# Interface edits in a nanobody designed against CwlK

The target was the peptidoglycan L-alanyl-D-glutamate endopeptidase CwlK from Bacillus subtilis.

Target sequence: EWHSQNALQDMPVPSDLHPIVKQNADALKAAAANKGIDVVITEGFRSFKEQDELYKQGRTKKGNIVTYARGGESYHNYGLAIDFALQKKDGSIIWDMEYDGNQNGKSDWLEVVEIAKTLGFEWGGDWKRFKDYPHLEMIPN

Starting nanobody, numbered sequentially along the chain: DVQLVESGGGLVQAGGSLRLSCAASGFTFSDSNTYWGRQAPGKGREWVSFILKYGGTTAYASSVKGRFTISRDNAKNTLYLQMNNLKPEDTALYYCAKGYFSPNFDDASSWGQGTQVTVSS

Co-folded model of the target and the binder:
């Protein structure tokens, strides 16, 4: 989730998901559904202010550390990231990377990641440090 | 100062209904994801239901799916939980929360003091 502010300093500061990210998130959900996998988006755009408040958690505010990014250091702050989880038919939400709900011998989570990568997302589970397995982001060009 | 004030709890017989409300202030409500959690006696806090700030995407713990309905009204800075077909197992202190949503309810950024729901058998 963490990116240097210098890498992001010239990006527009929006109030919502980038239209391309929204379109690709919808495409991701549709493609996963075609494989029998229901995806729910659990986070999208997050303002600089909300990011700073999350960053303070577990540092200067009580609570667990949930991010290593300050305001302006997360693609969520630019509408360029989403978090996801899986939803079973009974409505329950799971973060289980071993779950094979469509019974094809592959992790449903990793199948979603594979689809996301074909749509241009990068996955937080591929980071060398501070892995973020629900996190998908697009690198603008 | 962030404030989340829950109301609408009470004593109800099994099979009954309650509607919880959460009045929010001290932050931009429309900018935050919000959710309900609960803590039964002698147990940890668990998430119950989640709604994205856009108002469209909802999710529920499997134990309440089909019985509880979360909603929010950004114009009133209020989060709601409609609880139908209540069971003794639903007895808990119910908290309104905002911020980071994860399997661990304690990852939330803020939560209120809670409102007690007691379901008699």
């Amino acid at each position: 989730e963490w990116h240097s502010q210098n890498a992001l300093q010239d990006m527009p500061v929006p109030s919502d998901l980038h239209p391309i990210v929204k379109q690709n998130a919808d495409a991701l959900k549709a493609a996963a559904a075609n494989k029998g996998i229901d995806v729910v988006i659990t986070e999208g755009f997050r303002s600089f202010k909300e990011q700073d408040e999350l960053y303070k958690q577990g540092r200067t505010k009580k609570g667990n550390i949930v991010t290593y990014a300050r305001g302006g250091e997360s693609y969520h702050n630019y509408g360029l990231a989403i978090d996801f989880a899986l939803q079973k038919k009974d409505g329950s939400i799971i973060w289980d990377m071993e779950y094979d709900g469509n019974q094809n011998g592959k992790s449903d989570w990793l199948e979603v990641v594979e689809i996301a990568k074909t749509l241009g997302f990068e996955w937080g589970g591929d980071w060398k440090r501070f892995k973020d397995y629900p996190h998908l982001e697009m690198i603008p060009n | 100062d962030v404030q989340l004030v829950e109301s609408g709890g009470g004593l109800v017989q099994a099979g009954g209904s309650l509607r919880l409300s959460c009045a929010a202030s001290g932050f931009t409500f429309s900018d935050s994801n919000t959710y309900w959690g609960r803590q039964a006696p002698g147990k940890g806090r668990e998430w119950v239901s989640f709604i994205l700030k856009y108002g469209g995407t909802t999710a529920y713990a499997s134990s309440v799916k089909g019985r509880f309905t979360i909603s929010r009204d950004n114009a009133k800075n209020t989060l709601y939980l409609q609880m139908n077909n209540l069971k003794p197992e639903d007895t808990a202190l119910y908290y309104c929360a905002k911020g980071y949503f994860s399997p661990n309810f304690d990852d939330a950024s803020s939560w209120g003091q809670g409102t007690q729901v007691t379901v008699s058998s």

All structures and effects on binding were computed predictions, not measurements.

## The three CDR loops

Round 1 made Ala59→Trp + Phe101→Ser, and the binder's predicted affinity fell sharply. In CDR3, Phe101 had rested against target Thr42, while Ala59 in CDR2 had no stable partner. The variant could not be placed reliably, so lost packing at 101 and added bulk at 59 both remained possible causes. The starting design stayed the running best.

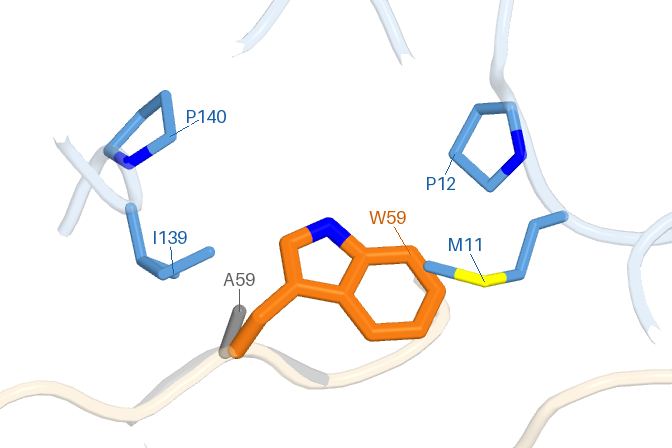
Ala59→Trp near target Met11, Pro12, Ile139 and Pro140, with the old binder overlaid on the new pose (old side chain gray, new orange, target residues blue). Dashes in these pictures mark polar contacts in a single prediction; the text goes by what most predictions agree on, which may be fewer bonds.

In round 2, Pro103→Ser + Asp107→Gly was computed to be highly unfavorable for binding. Pro103 had lain against target Trp95, and Asp107 had hydrogen-bonded to target Gln57 and Asn64 while touching Val66. No dependable pose emerged. Both edits could make CDR3 more flexible, which may have mattered.

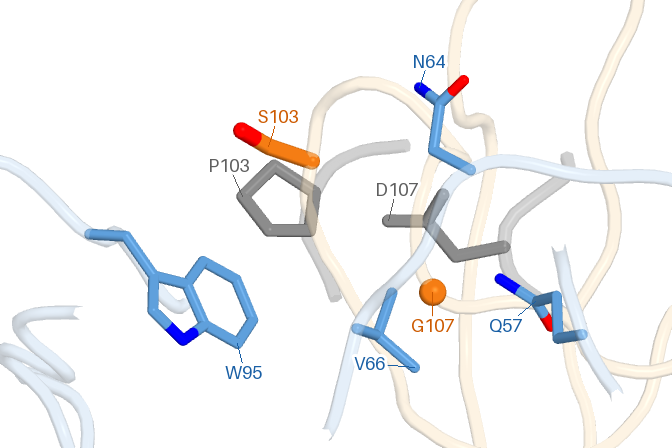
Pro103→Ser + Asp107→Gly with target Gln57, Asn64, Val66 and Trp95.

The Ser32→Tyr + Lys53→Trp variant of round 3 was predicted to engage the target far less strongly than the running best. Ser32 in CDR1 had only grazed target Glu50, but Lys53 had leaned on target Phe45 and hydrogen-bonded to its backbone. The large aromatics may not have fitted, although their placement was too uncertain to tell.

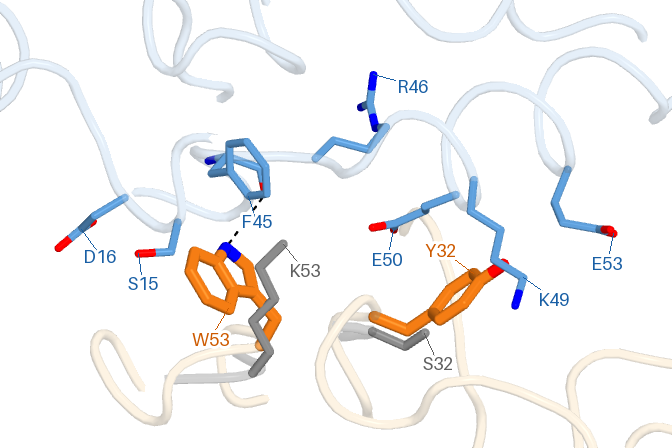
Ser32→Tyr + Lys53→Trp near target Phe45, Arg46 and Glu50.

Carrying Asn33→Thr + Asp107→Tyr in round 4, the binder was expected to be much weaker than the running best. Asn33 had hydrogen-bonded to target Glu43, and Asp107 to target Gln57 and Asn64. Disturbing both polar sites together may have been too costly, but no trustworthy pose was available to check this.

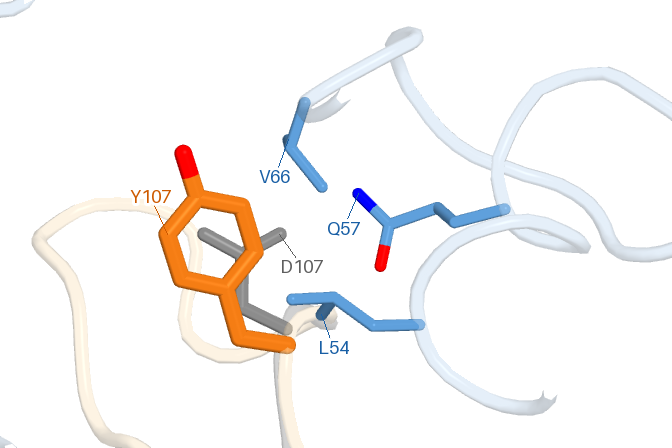
Asp107→Tyr near target Leu54, Gln57 and Val66, with the old binder overlaid on the new pose.

For Tyr100→Val + Pro103→Ala in round 5, predicted binding was slightly up. Val100 kept the tyrosine's contact with target Val66 and also reached target Leu54, while Ala103 took the proline's place against target Trp95. A compact aliphatic side chain plausibly suited the leucine and valine surface, though neither edit was tested alone. Both were carried forward in the new running best.

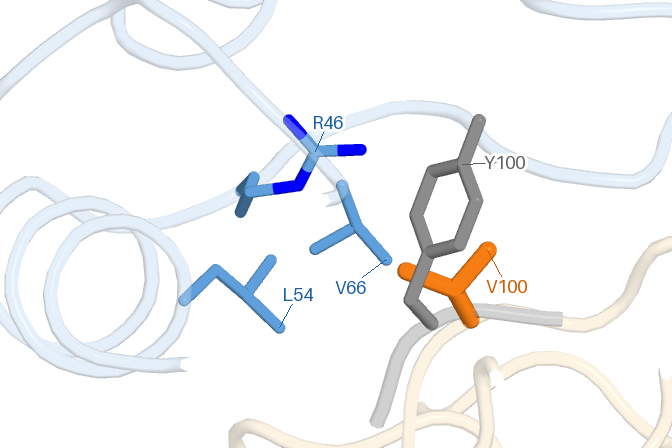
Tyr100→Val with target Arg46, Leu54 and Val66.

Round 6 produced the Lys53→Asn + Asp107→Tyr variant, modelled as associating far less readily than the running best. Lys53 had hydrogen-bonded to the backbone of target Phe45, and Asp107 had contacted target Gln57, Asn64 and Val66. The variant found no convincing position on the target, leaving each edit's share of the loss unknown.

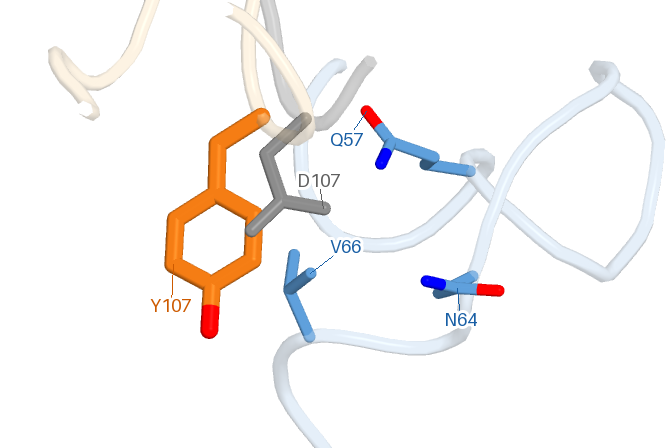
Asp107→Tyr with target Gln57, Asn64 and Val66.

## CDR2 and the margins of the interface

Where Gly55→Glu + Phe101→Leu was made, in round 7, predicted affinity climbed steeply. Gly55 had lacked a regular partner, whereas Glu55 formed a salt bridge with Lys22 on a target helix, despite the like charge of target Asp26 nearby. Leu101 retained contact with target Thr42 and added Trp95.

Elsewhere, binder Tyr54 settled against target Lys22 and Ile41, binder Phe50 moved from target Thr42 to Ile93, and binder Asp31 lost its hydrogen bond to target Ser47. Charge pairing and better hydrophobic fit could each have contributed. This variant became the running best.

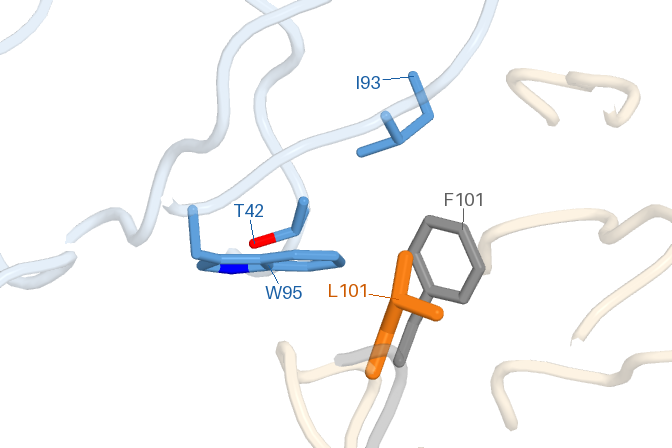
Phe101→Leu with target Thr42, Ile93 and Trp95.

In round 8, Gly56→Asp + Ala108→Leu had essentially no computed effect on binding. Position 56 made no lasting contact in either form, and Leu108 lost the alanine's faint touch on target Gln57. Hydrogen bonds appeared from binder Asn33 to the target Thr42 backbone and from binder Ser109 to target Gln57, without evident benefit. The pair was not kept.

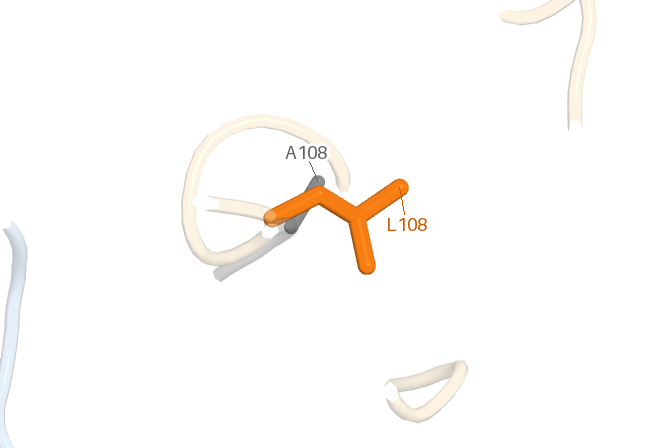
Ala108→Leu, with no target residue near enough to draw.

The Asn33→Arg + Tyr54→Glu variant of round 9 was predicted to engage the target much less strongly than the running best. Arg33 replaced a hydrogen bond to target Glu43 with a salt bridge and also contacted target Thr42. Tyr54 had covered target Leu17, Lys22 and Ile41; Glu54 kept Leu17 but turned toward target Asp16, Gly44 and Phe45.

The pose shifted, parting binder Phe50 from target Ile93 and binder Leu52 from target Thr42. A carboxylate was probably a poor substitute for a ring on this largely nonpolar patch, although the longer arginine could also have displaced the binder.

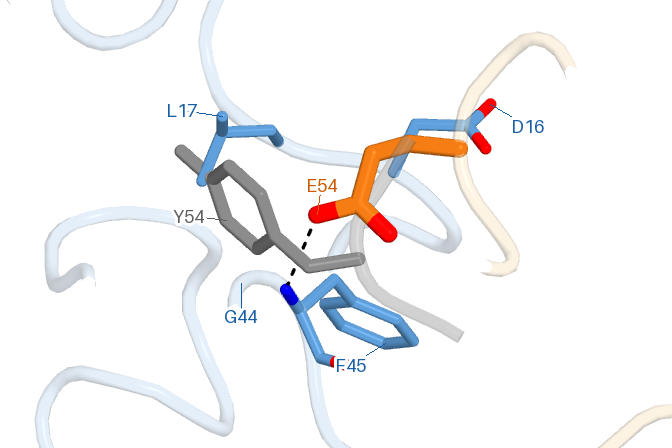
Tyr54→Glu near target Asp16, Leu17, Gly44 and Phe45, with the old binder overlaid on the new pose.

Carrying Thr58→Ile + Ala108→Leu in round 10, the binder was expected to be stronger than the running best. Neither new side chain touched the target consistently, and of the old ones only Ala108 had brushed it, at Gln57. The contacts therefore did not explain the gain. Leu108 had brought no improvement alongside Asp56, which hinted at a role for Ile58 without isolating it. Both edits joined the running best.

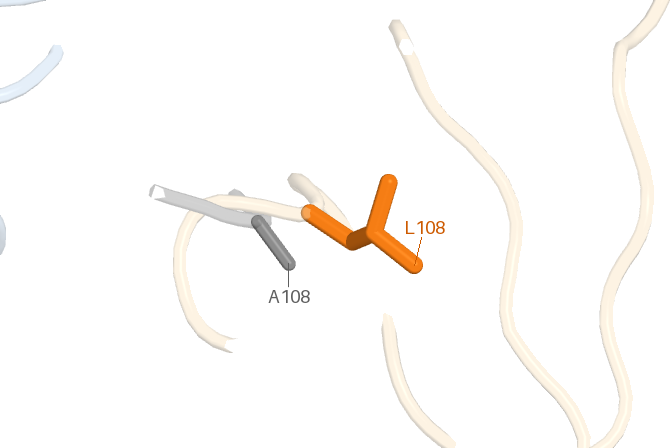
Ala108→Leu, with no target residue within drawing distance.

## CDR3 contacts and the CDR2 packing surface

For Ala103→Ser + Asp107→Gly in round 11, predicted binding was flat. Ser103 still met target Trp95. Gly107 gave up packing against target Val66 but kept the backbone hydrogen bond to target Gln57 and paired its backbone with that of target Asn64. Such bonds need no side chain, which may explain the tolerance. The same residues had fared very poorly in round 2, so the surrounding sequence apparently mattered. The running best was unchanged.

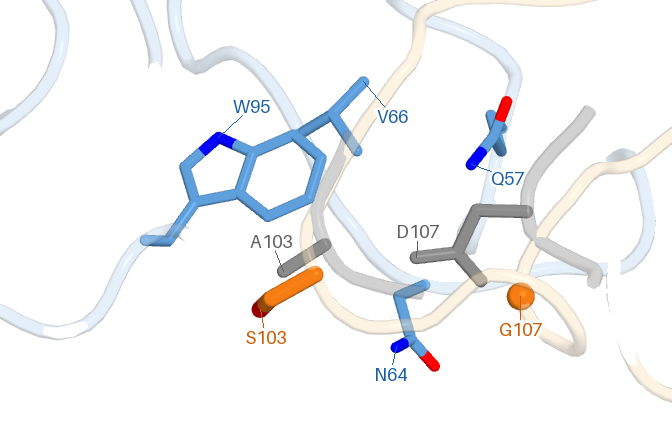
Ala103→Ser + Asp107→Gly with target Gln57, Asn64, Val66 and Trp95.

Round 12 produced the Asn33→His + Tyr54→Phe variant, modelled as associating much less readily than the running best. His33 preserved a hydrogen bond to target Glu43 and added one to the target Thr42 backbone. Phe54 stayed on target Leu17 but exchanged Lys22 and Ile41 for Glu43 and Gly44.

The salt bridge from binder Glu55 to target Lys22 disappeared, as did framework contacts from Trp47 to target Ile93 and from Ser62 to target Asp90. Either the missing hydroxyl at 54 or the extra bulk at 33 might have unsettled the wider interface.

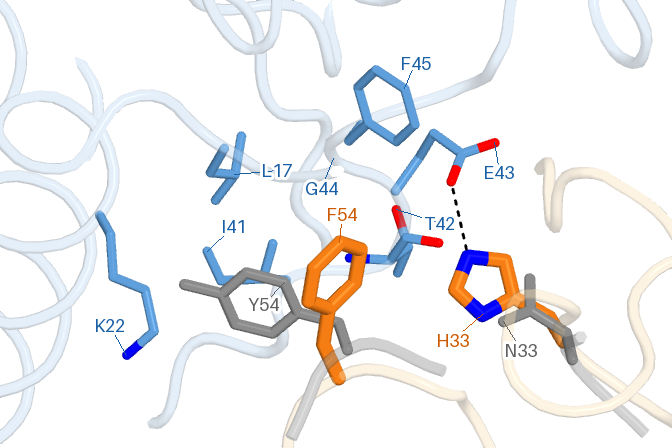
Asn33→His + Tyr54→Phe with target Leu17, Lys22 and Ile41 through Phe45.

Where Val100→Tyr + Asp107→Tyr was made, in round 13, predicted affinity dropped. Val100 had been touching target Glu43 and Leu54; Tyr100 met target Leu54 and Val66 and hydrogen-bonded to Asp83. Tyr107 kept the contacts with target Gln57 and Val66 and added Asn64. However, binder Asn33 lost its bond to target Glu43, and binder Trp47 left target Ile93. These losses may have outweighed the local gains.

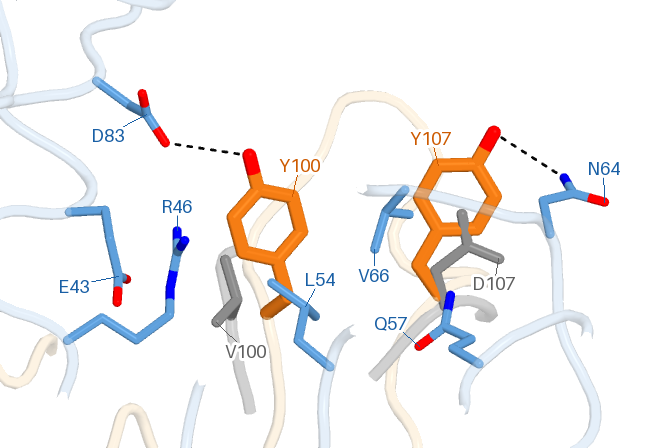
Val100→Tyr + Asp107→Tyr with target Glu43, Leu54, Gln57, Asn64, Val66 and Asp83.

In round 14, Tyr54→Val + Ala103→Tyr was computed to be strongly unfavorable for binding. Val54 touched target Ile41 and Glu43 but no longer reached Leu17 or Lys22, and binder Trp47 again lost target Ile93. Tyr103 sat against target Trp95, as alanine had. Valine was perhaps too short to span the surface that Tyr54 had covered.

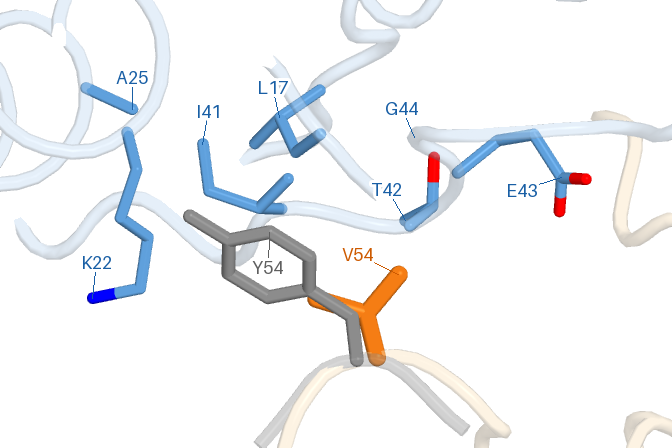
Tyr54→Val with target Leu17, Lys22, Ile41 and Glu43.

The Ala103→Tyr + Asp107→His variant of round 15 was predicted to engage the target about as strongly as the running best. Tyr103 kept target Trp95 and added Pro134, while His107 traded target Gln57 and Val66 for Asn64. Binder Ser102 and Phe105 gained contacts with target Trp95, but binder Ala59 and Leu101 lost target Ile93 and Thr42, respectively. The pair was not adopted. Tolerance of Tyr103 here suggested that Val54 had been the main liability in round 14.

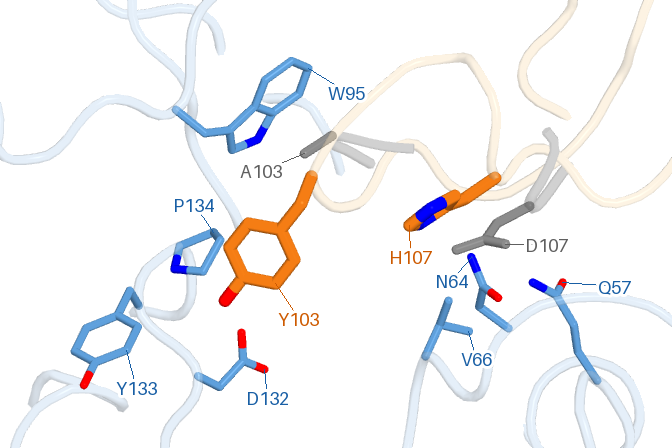
Ala103→Tyr + Asp107→His with target Gln57, Asn64, Val66, Trp95 and Pro134.

Carrying Leu52→Ile + Lys53→Trp in round 16, the binder was expected to be far weaker than the running best. Position 52 moved from target Thr42 to Val40. Lys53 had by then only skimmed target Phe45, whereas Trp53 pressed against target Glu43 and Gly44 and hydrogen-bonded to the Thr42 backbone. Binder Tyr54 left target Leu17 and met Asp26 and Lys29, and binder Glu55 lost its bridge to target Lys22. Altered branching or added bulk may have pushed CDR2 out of register.

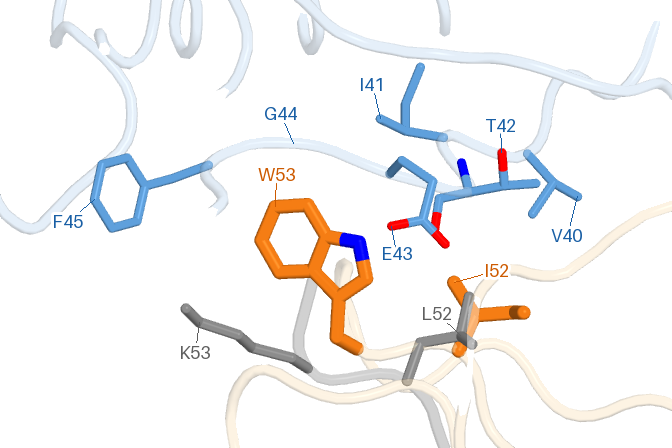
Leu52→Ile + Lys53→Trp with target Val40 through Phe45.

## The whole interface

The best design overall came from round 10 and carried Gly55→Glu + Thr58→Ile + Tyr100→Val + Phe101→Leu + Pro103→Ala + Ala108→Leu. It was predicted to bind far better than the starting nanobody, with a confidently modelled interface.

Final sequence: DVQLVESGGGLVQAGGSLRLSCAASGFTFSDSNTYWGRQAPGKGREWVSFILKYEGTIAYASSVKGRFTISRDNAKNTLYLQMNNLKPEDTALYYCAKGVLSANFDDLSSWGQGTQVTVSS

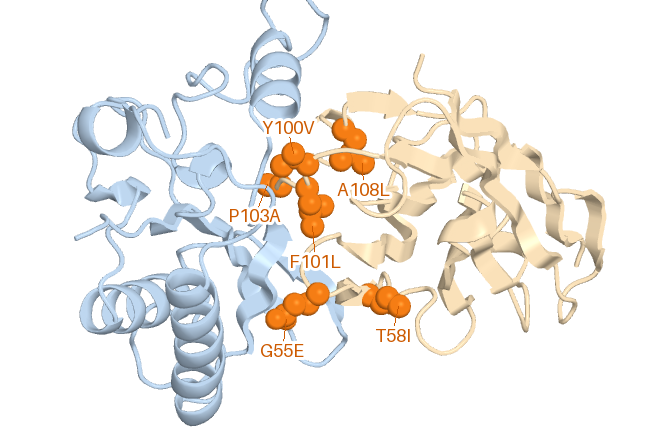
The final complex, with the target pale blue, the binder pale orange and side chains differing from the start as orange spheres.

In CDR2, the predictions favored Tyr54 across target Leu17, Lys22 and Ile41, with acidic Glu55 pairing with target Lys22 and Lys29. Nonpolar packing supported them: Leu52 met target Thr42, and Phe50, Ala59 and framework Trp47 met target Ile93. The small, polar Asn33 bonded to target Glu43, while framework Ser62 and Lys65 contacted target Asp90.

In CDR3, they favored aliphatic side chains, with Val100 at target Leu54 and Leu101 between target Thr42 and Trp95. Position 103 accepted alanine, serine or tyrosine against target Trp95 in the improved background, where 107 accepted aspartate, glycine or histidine.

The predictions argued against replacing Asn33, Lys53 or Tyr54 and against tyrosine at 107, although each was tested only alongside another edit. They also disfavored new local contacts that came at the cost of the salt bridge to target Lys22 or the aromatic packing on target Ile93.